Side-chain replacements in a minibinder against an HMA domain-containing protein

The surface covered by the binder, on an HMA domain-containing protein from Bacteroidota, was built largely from loops and the helices adjoining them. It presented leucine, methionine, cysteine and phenylalanine side chains, along with exposed backbone groups and a polar region of lysine and glutamine. The binder, a 79-residue minibinder, lay against it mainly through its first two helices.

Target sequence: MRIPIYILLLLMSLSTTAQISKIEIQATGLTCSMCSNAINKQLKSLSDVENVTTDLNTNTFVVFLKPNNTFTPKTFKDSVEKAGFFIGTMVVTLDNSYLQSNTNQFIALEDKTVTSSNEAAIRILDKGYVTQKEYKKLQKKYAKVASYSGVNEEVYHYKFNN

Starting binder sequence: SEFEDLMRELRATEGMTRRIIAARPTRAEGMEMIQSVLRTLREILEEAREVSPEERREVRREIRRILRLLRRLLRQIQQ

Modelled complex:
């Protein structure tokens, strides 16, 4: 009994991750050169980070990821918090087809025209990925979205980044 | 809760301050850090107006701990 090898390969590909290629983080909290360096070093220590560029004026970090990584937005939230900081803005660039096929993991909070490009840039809106002030406003705005309570850390609410 | 968020931020600030002290910063680096921490502590204390008096006392207790660390850092960089 031989299953066609292509069916088995297709089944294995269904377990792939979001294939995040880039994450853009604006950090809040302490703003100093050694502080930004601590975030940079923490981000660079992650196994599948290819490069990190830093803008000290805006406390912004652009993280480029190796292909076939298994990173999630939570990976970077935890890394930034371990360095002693908090996220004010996180924009994730990922495979658009994965985003559209995994609406149980990535839930759009705003209706916008989706582009046909291979990658989508999305801003994460969950608690811990925006400022506390912004989160309070978002909770009121999306009170009817049951999943937005933030109980499941593996479900991400977003809007498209323009 | 608001209180838990404030305490988490305070503990992160304390950890980073201890890390910076251990790294033996230059005078310029140390002063920059001190100014940044003081700014953060002022913001936390203002936000603490929203928590209960008992919770606010806990926030102030942690702030005093961090201020002692800043005094240590200040002495270190003035040598």
């Amino acid at each position: 009994m031989r299953i066609p090898i292509y069916i088995l390969l297709l089944l294995m590909s269904l377990s792939t991750t979001a294939q995040i290629s880039k994450i853009e983080i604006q950090a809040t909290g302490l703003t100093c050169s050694m502080c930004s360096n601590a975030i940079n070093k923490q981000l660079k220590s992650l196994s599948d980070v290819e490069n990190v560029t830093t803008d000290l004026n805006t406390n912004t970090f652009v993280v480029f990821l190796k292909p076939n990584n298994t990173f999630t937005p939570k990976t970077f939230k935890d890394s930034v918090e371990k360095a002693g900081f908090f996220i004010g803005t996180m924009v994730v660039t990922l495979d658009n087809s994965y985003l559209q096929s995994n609406t149980n993991q990535f839930i759009a909070l705003e209706d916008k025209t989706v582009t046909s490009s291979n990658e989508a840039a999305i801003r994460i809106l969950d608690k811990g990925y925006v400022t506390q002030k912004e989160y309070k406003k978002l909770q009121k705005k999306y009170a009817k979205v049951a999943s937005y309570s933030g109980v499941n850390e593996e479900v991400y609410h977003y809007k498209f980044n323009n | 809760s608001e209180f838990e968020d404030l305490m988490r931020e305070l503990r992160a600030t304390e950890g980073m301050t201890r890390r910076i002290i251990a790294a033996r910063p230059t005078r310029a680096e140390g002063m920059e850090m001190i100014q940044s921490v003081l700014r953060t502590l002022r913001e936390i204390l203002e936000e603490a107006r929203e928590v209960s008096p008992e919770e606010r006392r806990e926030v102030r207790r942690e702030i005093r701990r961090i201020l002692r660390l800043l005094r240590r850092l200040l002495r270190q960089i003035q040598q």

All structures and changes in binding described here were computed rather than measured. Each round made one replacement in the best design so far and was judged against that design.

1. T13E was computed to be unfavorable. Binder Thr13, in the first helix, had rested against target Leu30, whereas the glutamate variant could not be placed on the target with confidence, leaving its contacts unknown. A plausible reading is that a longer, charged side chain was poorly tolerated beside a leucine, where it would shed water without finding a polar partner. Thr13 was retained.

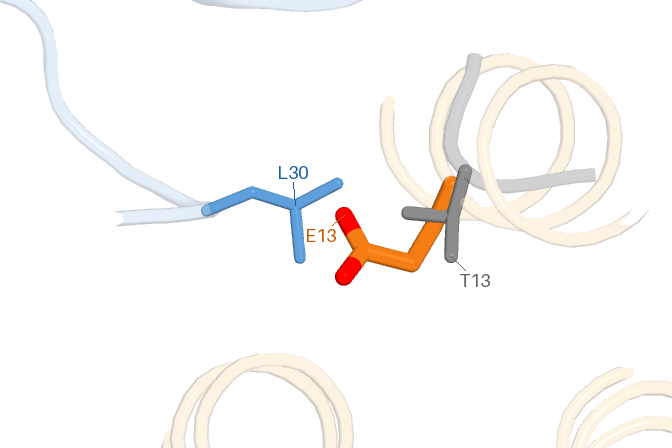
T13E beside target Leu30, with the old side chain in gray, the new one in orange and the target in blue. Each close-up shows one of several predicted models, with close polar atoms joined by dashes; the text goes by what most predictions agree on, which may be fewer bonds.

2. Predicted affinity was higher with M16F, one turn further along the same helix. Methionine had touched target Leu30 and Phe85; phenylalanine kept both and also reached target Met34, Cys35 and Ala38. The broad, rigid ring probably filled this nonpolar hollow more completely than the slender, flexible methionine had. This variant became the best design so far.

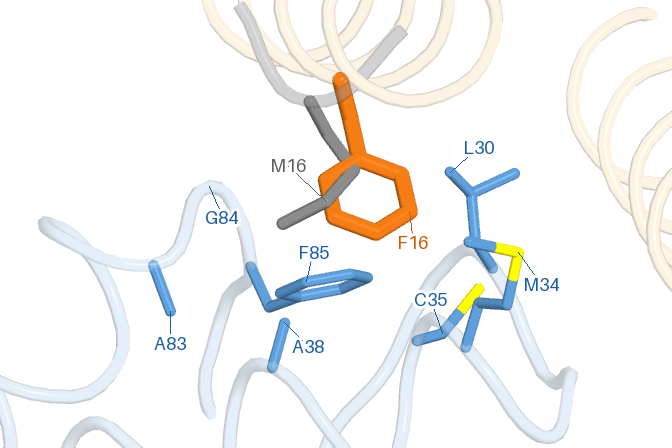
M16F among target Leu30, Met34, Cys35, Ala38 and Phe85.

3. The T40V variant was expected to be a stronger binder. Thr40, in the binder's second helix, had only grazed target Gly29 and Leu30, while valine settled against both. The two side chains are nearly the same shape, but valine has a methyl group in place of the hydroxyl, which presumably suited this nonpolar stretch of loop. Val40 was carried forward with Phe16.

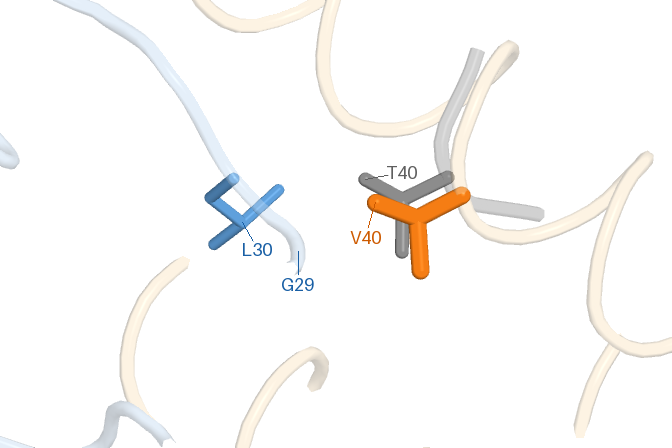
T40V next to target Gly29 and Leu30.

4. D5H left predicted affinity about the same. In the binder's first helix, Asp5 had formed a salt bridge with target Lys127 and had met target Gln132 through packing and a backbone hydrogen bond. Histidine preserved only the packing, while binder Arg8 acquired a salt bridge with target Glu81. The new ion pair may have offset the loss, or the original one may have contributed little. Asp5 stayed.

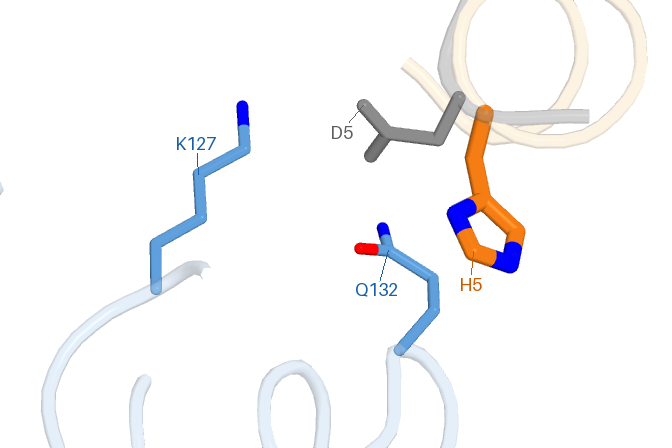
D5H with target Lys127 and Gln132.

5. F16M, which restored the starting residue in the presence of Val40, lowered predicted affinity. Methionine still reached target Leu30 and Phe85 but gave up the ring's contacts with target Cys35 and Ala38. Binder Met33 came into contact with target Leu30, evidently without making up the difference. The result agreed with the second round, and Phe16 was kept.

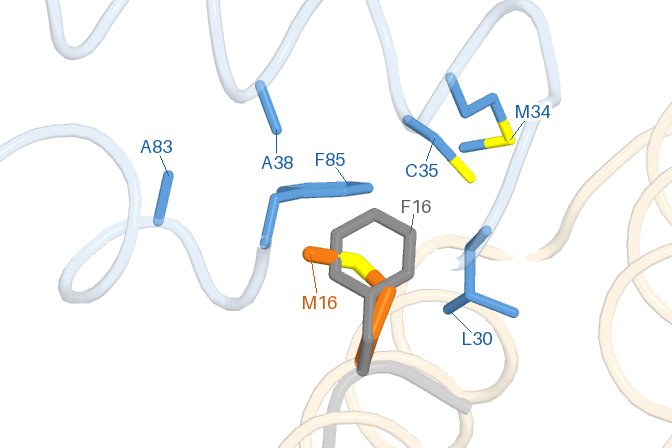
F16M surrounded by target Leu30, Cys35, Ala38 and Phe85.

6. V37A, in the second helix, was computed to be favorable. Valine had pressed against target Leu30, and alanine scarcely reached it, but binder Met33, one turn away, now lay against that leucine. Trimming position 37 may have given neighboring side chains room to fit around it, so that a lost direct contact accompanied a better interface overall. The best design so far now carried M16F+T40V+V37A.

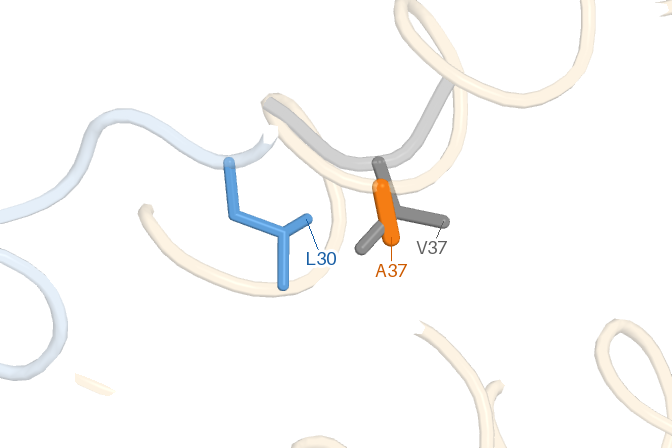
V37A facing target Leu30.

7. D5H, repeated on this new background, was computed to be neutral. The salt bridge to target Lys127 again disappeared, and histidine lay against target Gln132. No compensating ion pair appeared this time, which suggested that the bridge was worth little, as is common for charges that remain exposed to water. The replacement was not adopted.

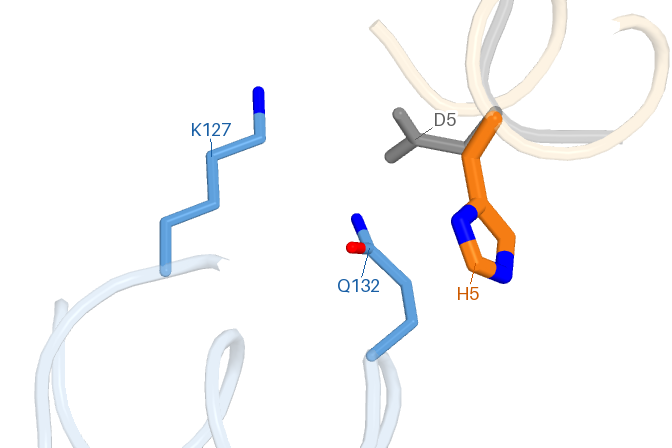
D5H near target Lys127 and Gln132.

8. With E32D, in the second helix, predicted affinity was essentially unchanged. Like glutamate, aspartate touched target Cys32 and hydrogen-bonded to both the backbone and the side chain of target Ser33, although it no longer packed against that serine. Binder Met33 also gained contact with target Cys32. Either length of acidic side chain apparently supported the hydrogen bonds, and binder Glu32 remained.

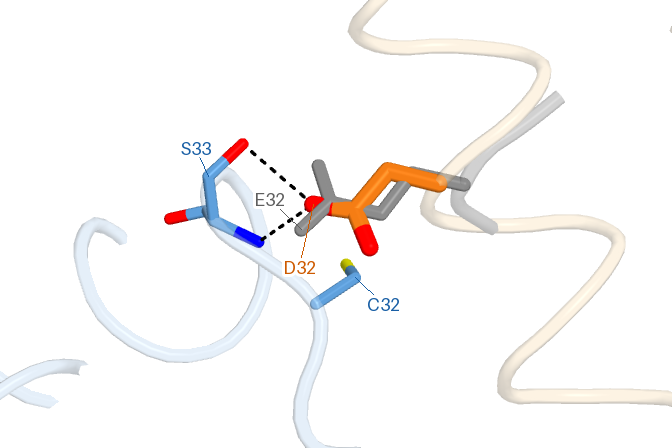
E32D alongside target Cys32 and Ser33.

9. The E9Q variant was expected to bind about as well as the best design so far. Glu9, in the binder's first helix, had lain against target Phe86 and hydrogen-bonded to target Gln132. Glutamine, similar in size but uncharged, retained the packing without the hydrogen bond. Neither that bond nor the charge seemed essential, but with no predicted gain Glu9 was left in place.

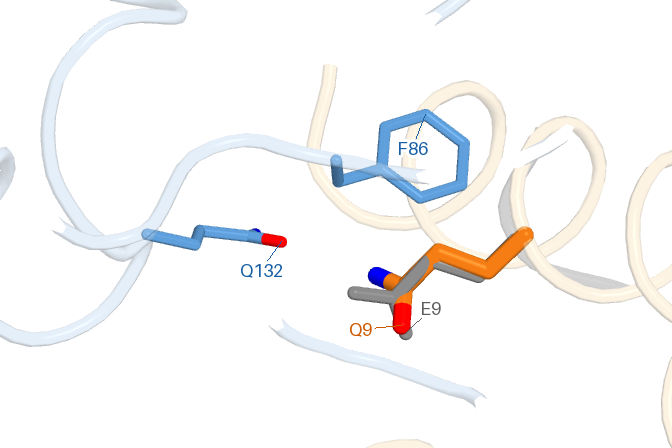
E9Q with target Phe86 and Gln132.

10. F16W was expected to give a weaker binder. Tryptophan contacted target Leu30, Cys35, Ala38 and Phe85, as phenylalanine had, and added a hydrogen bond to the backbone of target Ala83. Binder Arg19 lost its own bond to that backbone, while binder Ser36 gained contacts with target Leu30 and Thr31. The larger indole may have displaced the arginine and strained the fit, so the added contacts need not have been useful ones. Phe16 was retained.

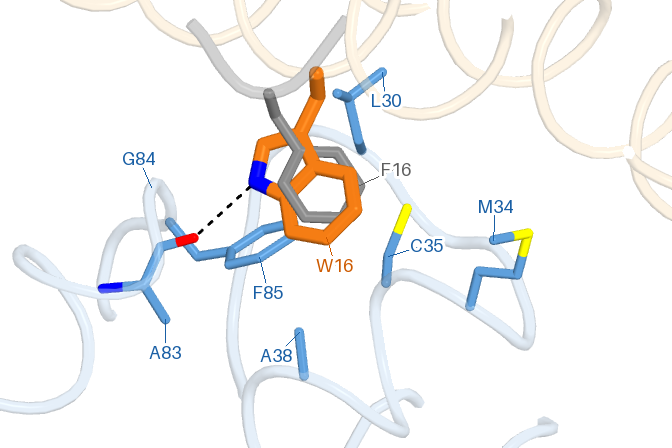
F16W among target Leu30, Cys35, Ala38, Ala83 and Phe85.

11. E2W, near the binder's amino terminus, made no appreciable difference to predicted affinity. A salt bridge with target Lys136 gave way to packing of the indole against that lysine and target Gln132. The two kinds of interaction may have been of similar value, or this end of the helix may have mattered little. Glu2 stayed.

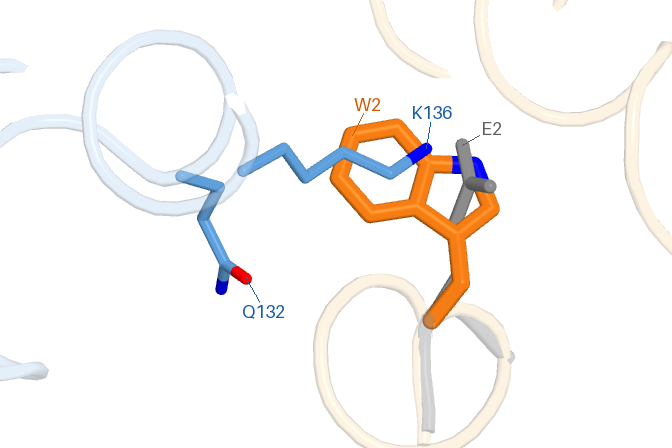
E2W beside target Gln132 and Lys136.

12. P25W was computed to be neither favorable nor unfavorable. Pro25, in the loop joining the binder's first two helices, had touched target Met34, and tryptophan did the same, while binder Met33 picked up a contact with target Cys32. The much larger side chain found no new partner of its own, which may explain why its extra surface brought no benefit. Proline was kept.

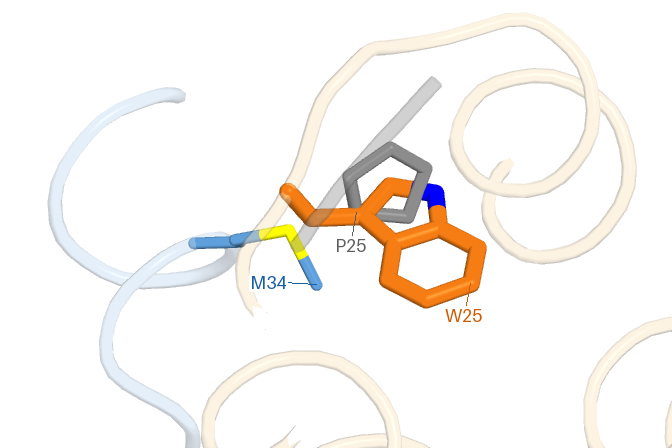
P25W next to target Met34.

13. Predicted affinity was lower with A37Y. Tyrosine made the close contact with target Leu30 that alanine had lacked, but binder Phe16 and Met33 both lost theirs. The ring probably crowded them away from the leucine. Together with the sixth round, this suggested that space at position 37 was limited, since alanine fared better than either valine or tyrosine. Ala37 remained.

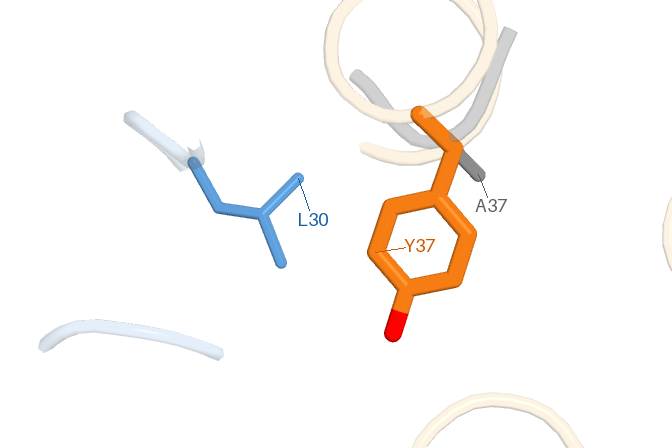
A37Y facing target Leu30.

14. E9L was computed to be unfavorable. Leucine still lay against target Phe86 and lacked the hydrogen bond to target Gln132, but the same had been true of glutamine, which carried no penalty. The contacts therefore did not explain the result. The position may prefer an unbranched stem with a polar tip, a feature that glutamate and glutamine share. Binder Glu9 was retained.

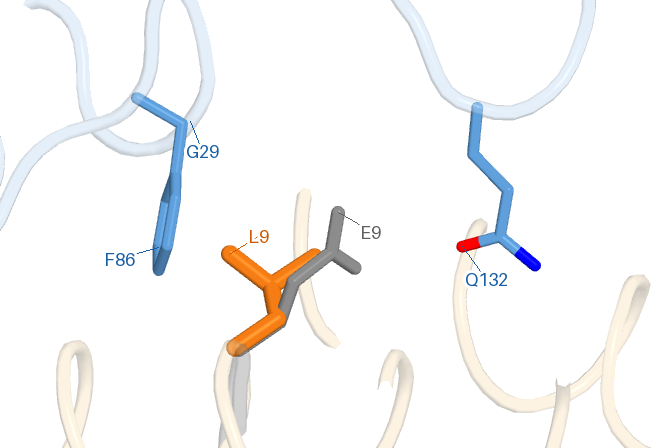
E9L with target Gly29, Phe86 and Gln132.

15. The A12L variant was expected to be a weaker binder. Ala12, in the binder's first helix, had sat against target Gly84 and Phe86, and leucine packed against the same residues. Although the unchanged partners offered no direct explanation, glycine allows a helix to approach closely, and a bulky side chain may have hindered that approach. Ala12 was kept.

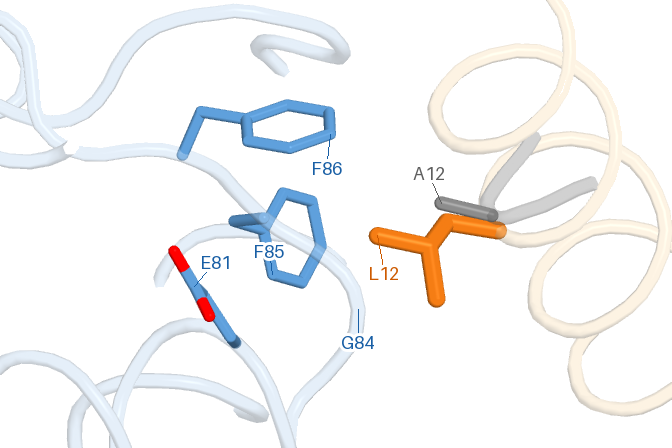
A12L near target Glu81, Gly84, Phe85 and Phe86.

The best design overall was M16F+T40V+V37A, reached in the sixth round. Its predicted affinity was far higher than that of the starting design, and its interface was modelled with confidence.

Final binder sequence: SEFEDLMRELRATEGFTRRIIAARPTRAEGMEMIQSALRVLREILEEAREVSPEERREVRREIRRILRLLRRLLRQIQQ

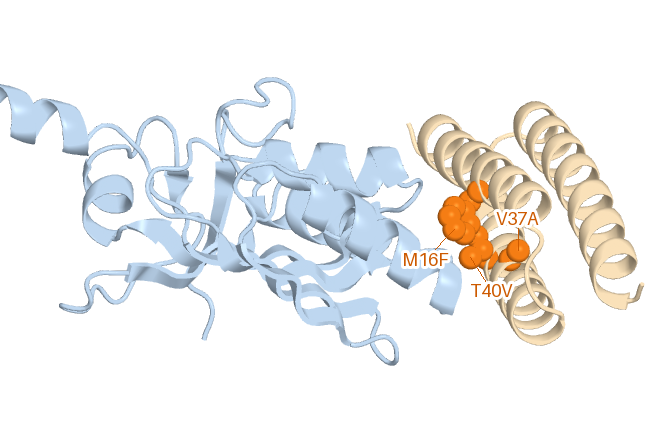
The whole final complex, with the target in pale blue, the binder in pale orange and the side chains of M16F+T40V+V37A as orange spheres.

Taken together, the predictions favored a closely fitted nonpolar surface around target Leu30. On the binder, this meant phenylalanine at position 16, reaching target Cys35, Ala38 and Phe85 as well; valine at 40, against target Gly29 and Leu30; and alanine at 37, apparently leaving room for binder Phe16 and Met33. Alanine was also preferred to leucine at 12, and threonine to glutamate at 13.

Around this core, binder Arg19, Glu32, Ser36 and Arg39 supplied modelled hydrogen bonds to target Ala83, Ser33 and Thr31, although only Glu32 among them was varied, with aspartate serving about equally. Binder position 9 accepted glutamate or glutamine, and positions 2, 5 and 25 tolerated the replacements tried without gain. The predictions disfavored a negative charge at 13, added bulk at 12 or 37, leucine at 9, and either methionine or tryptophan in place of phenylalanine at 16.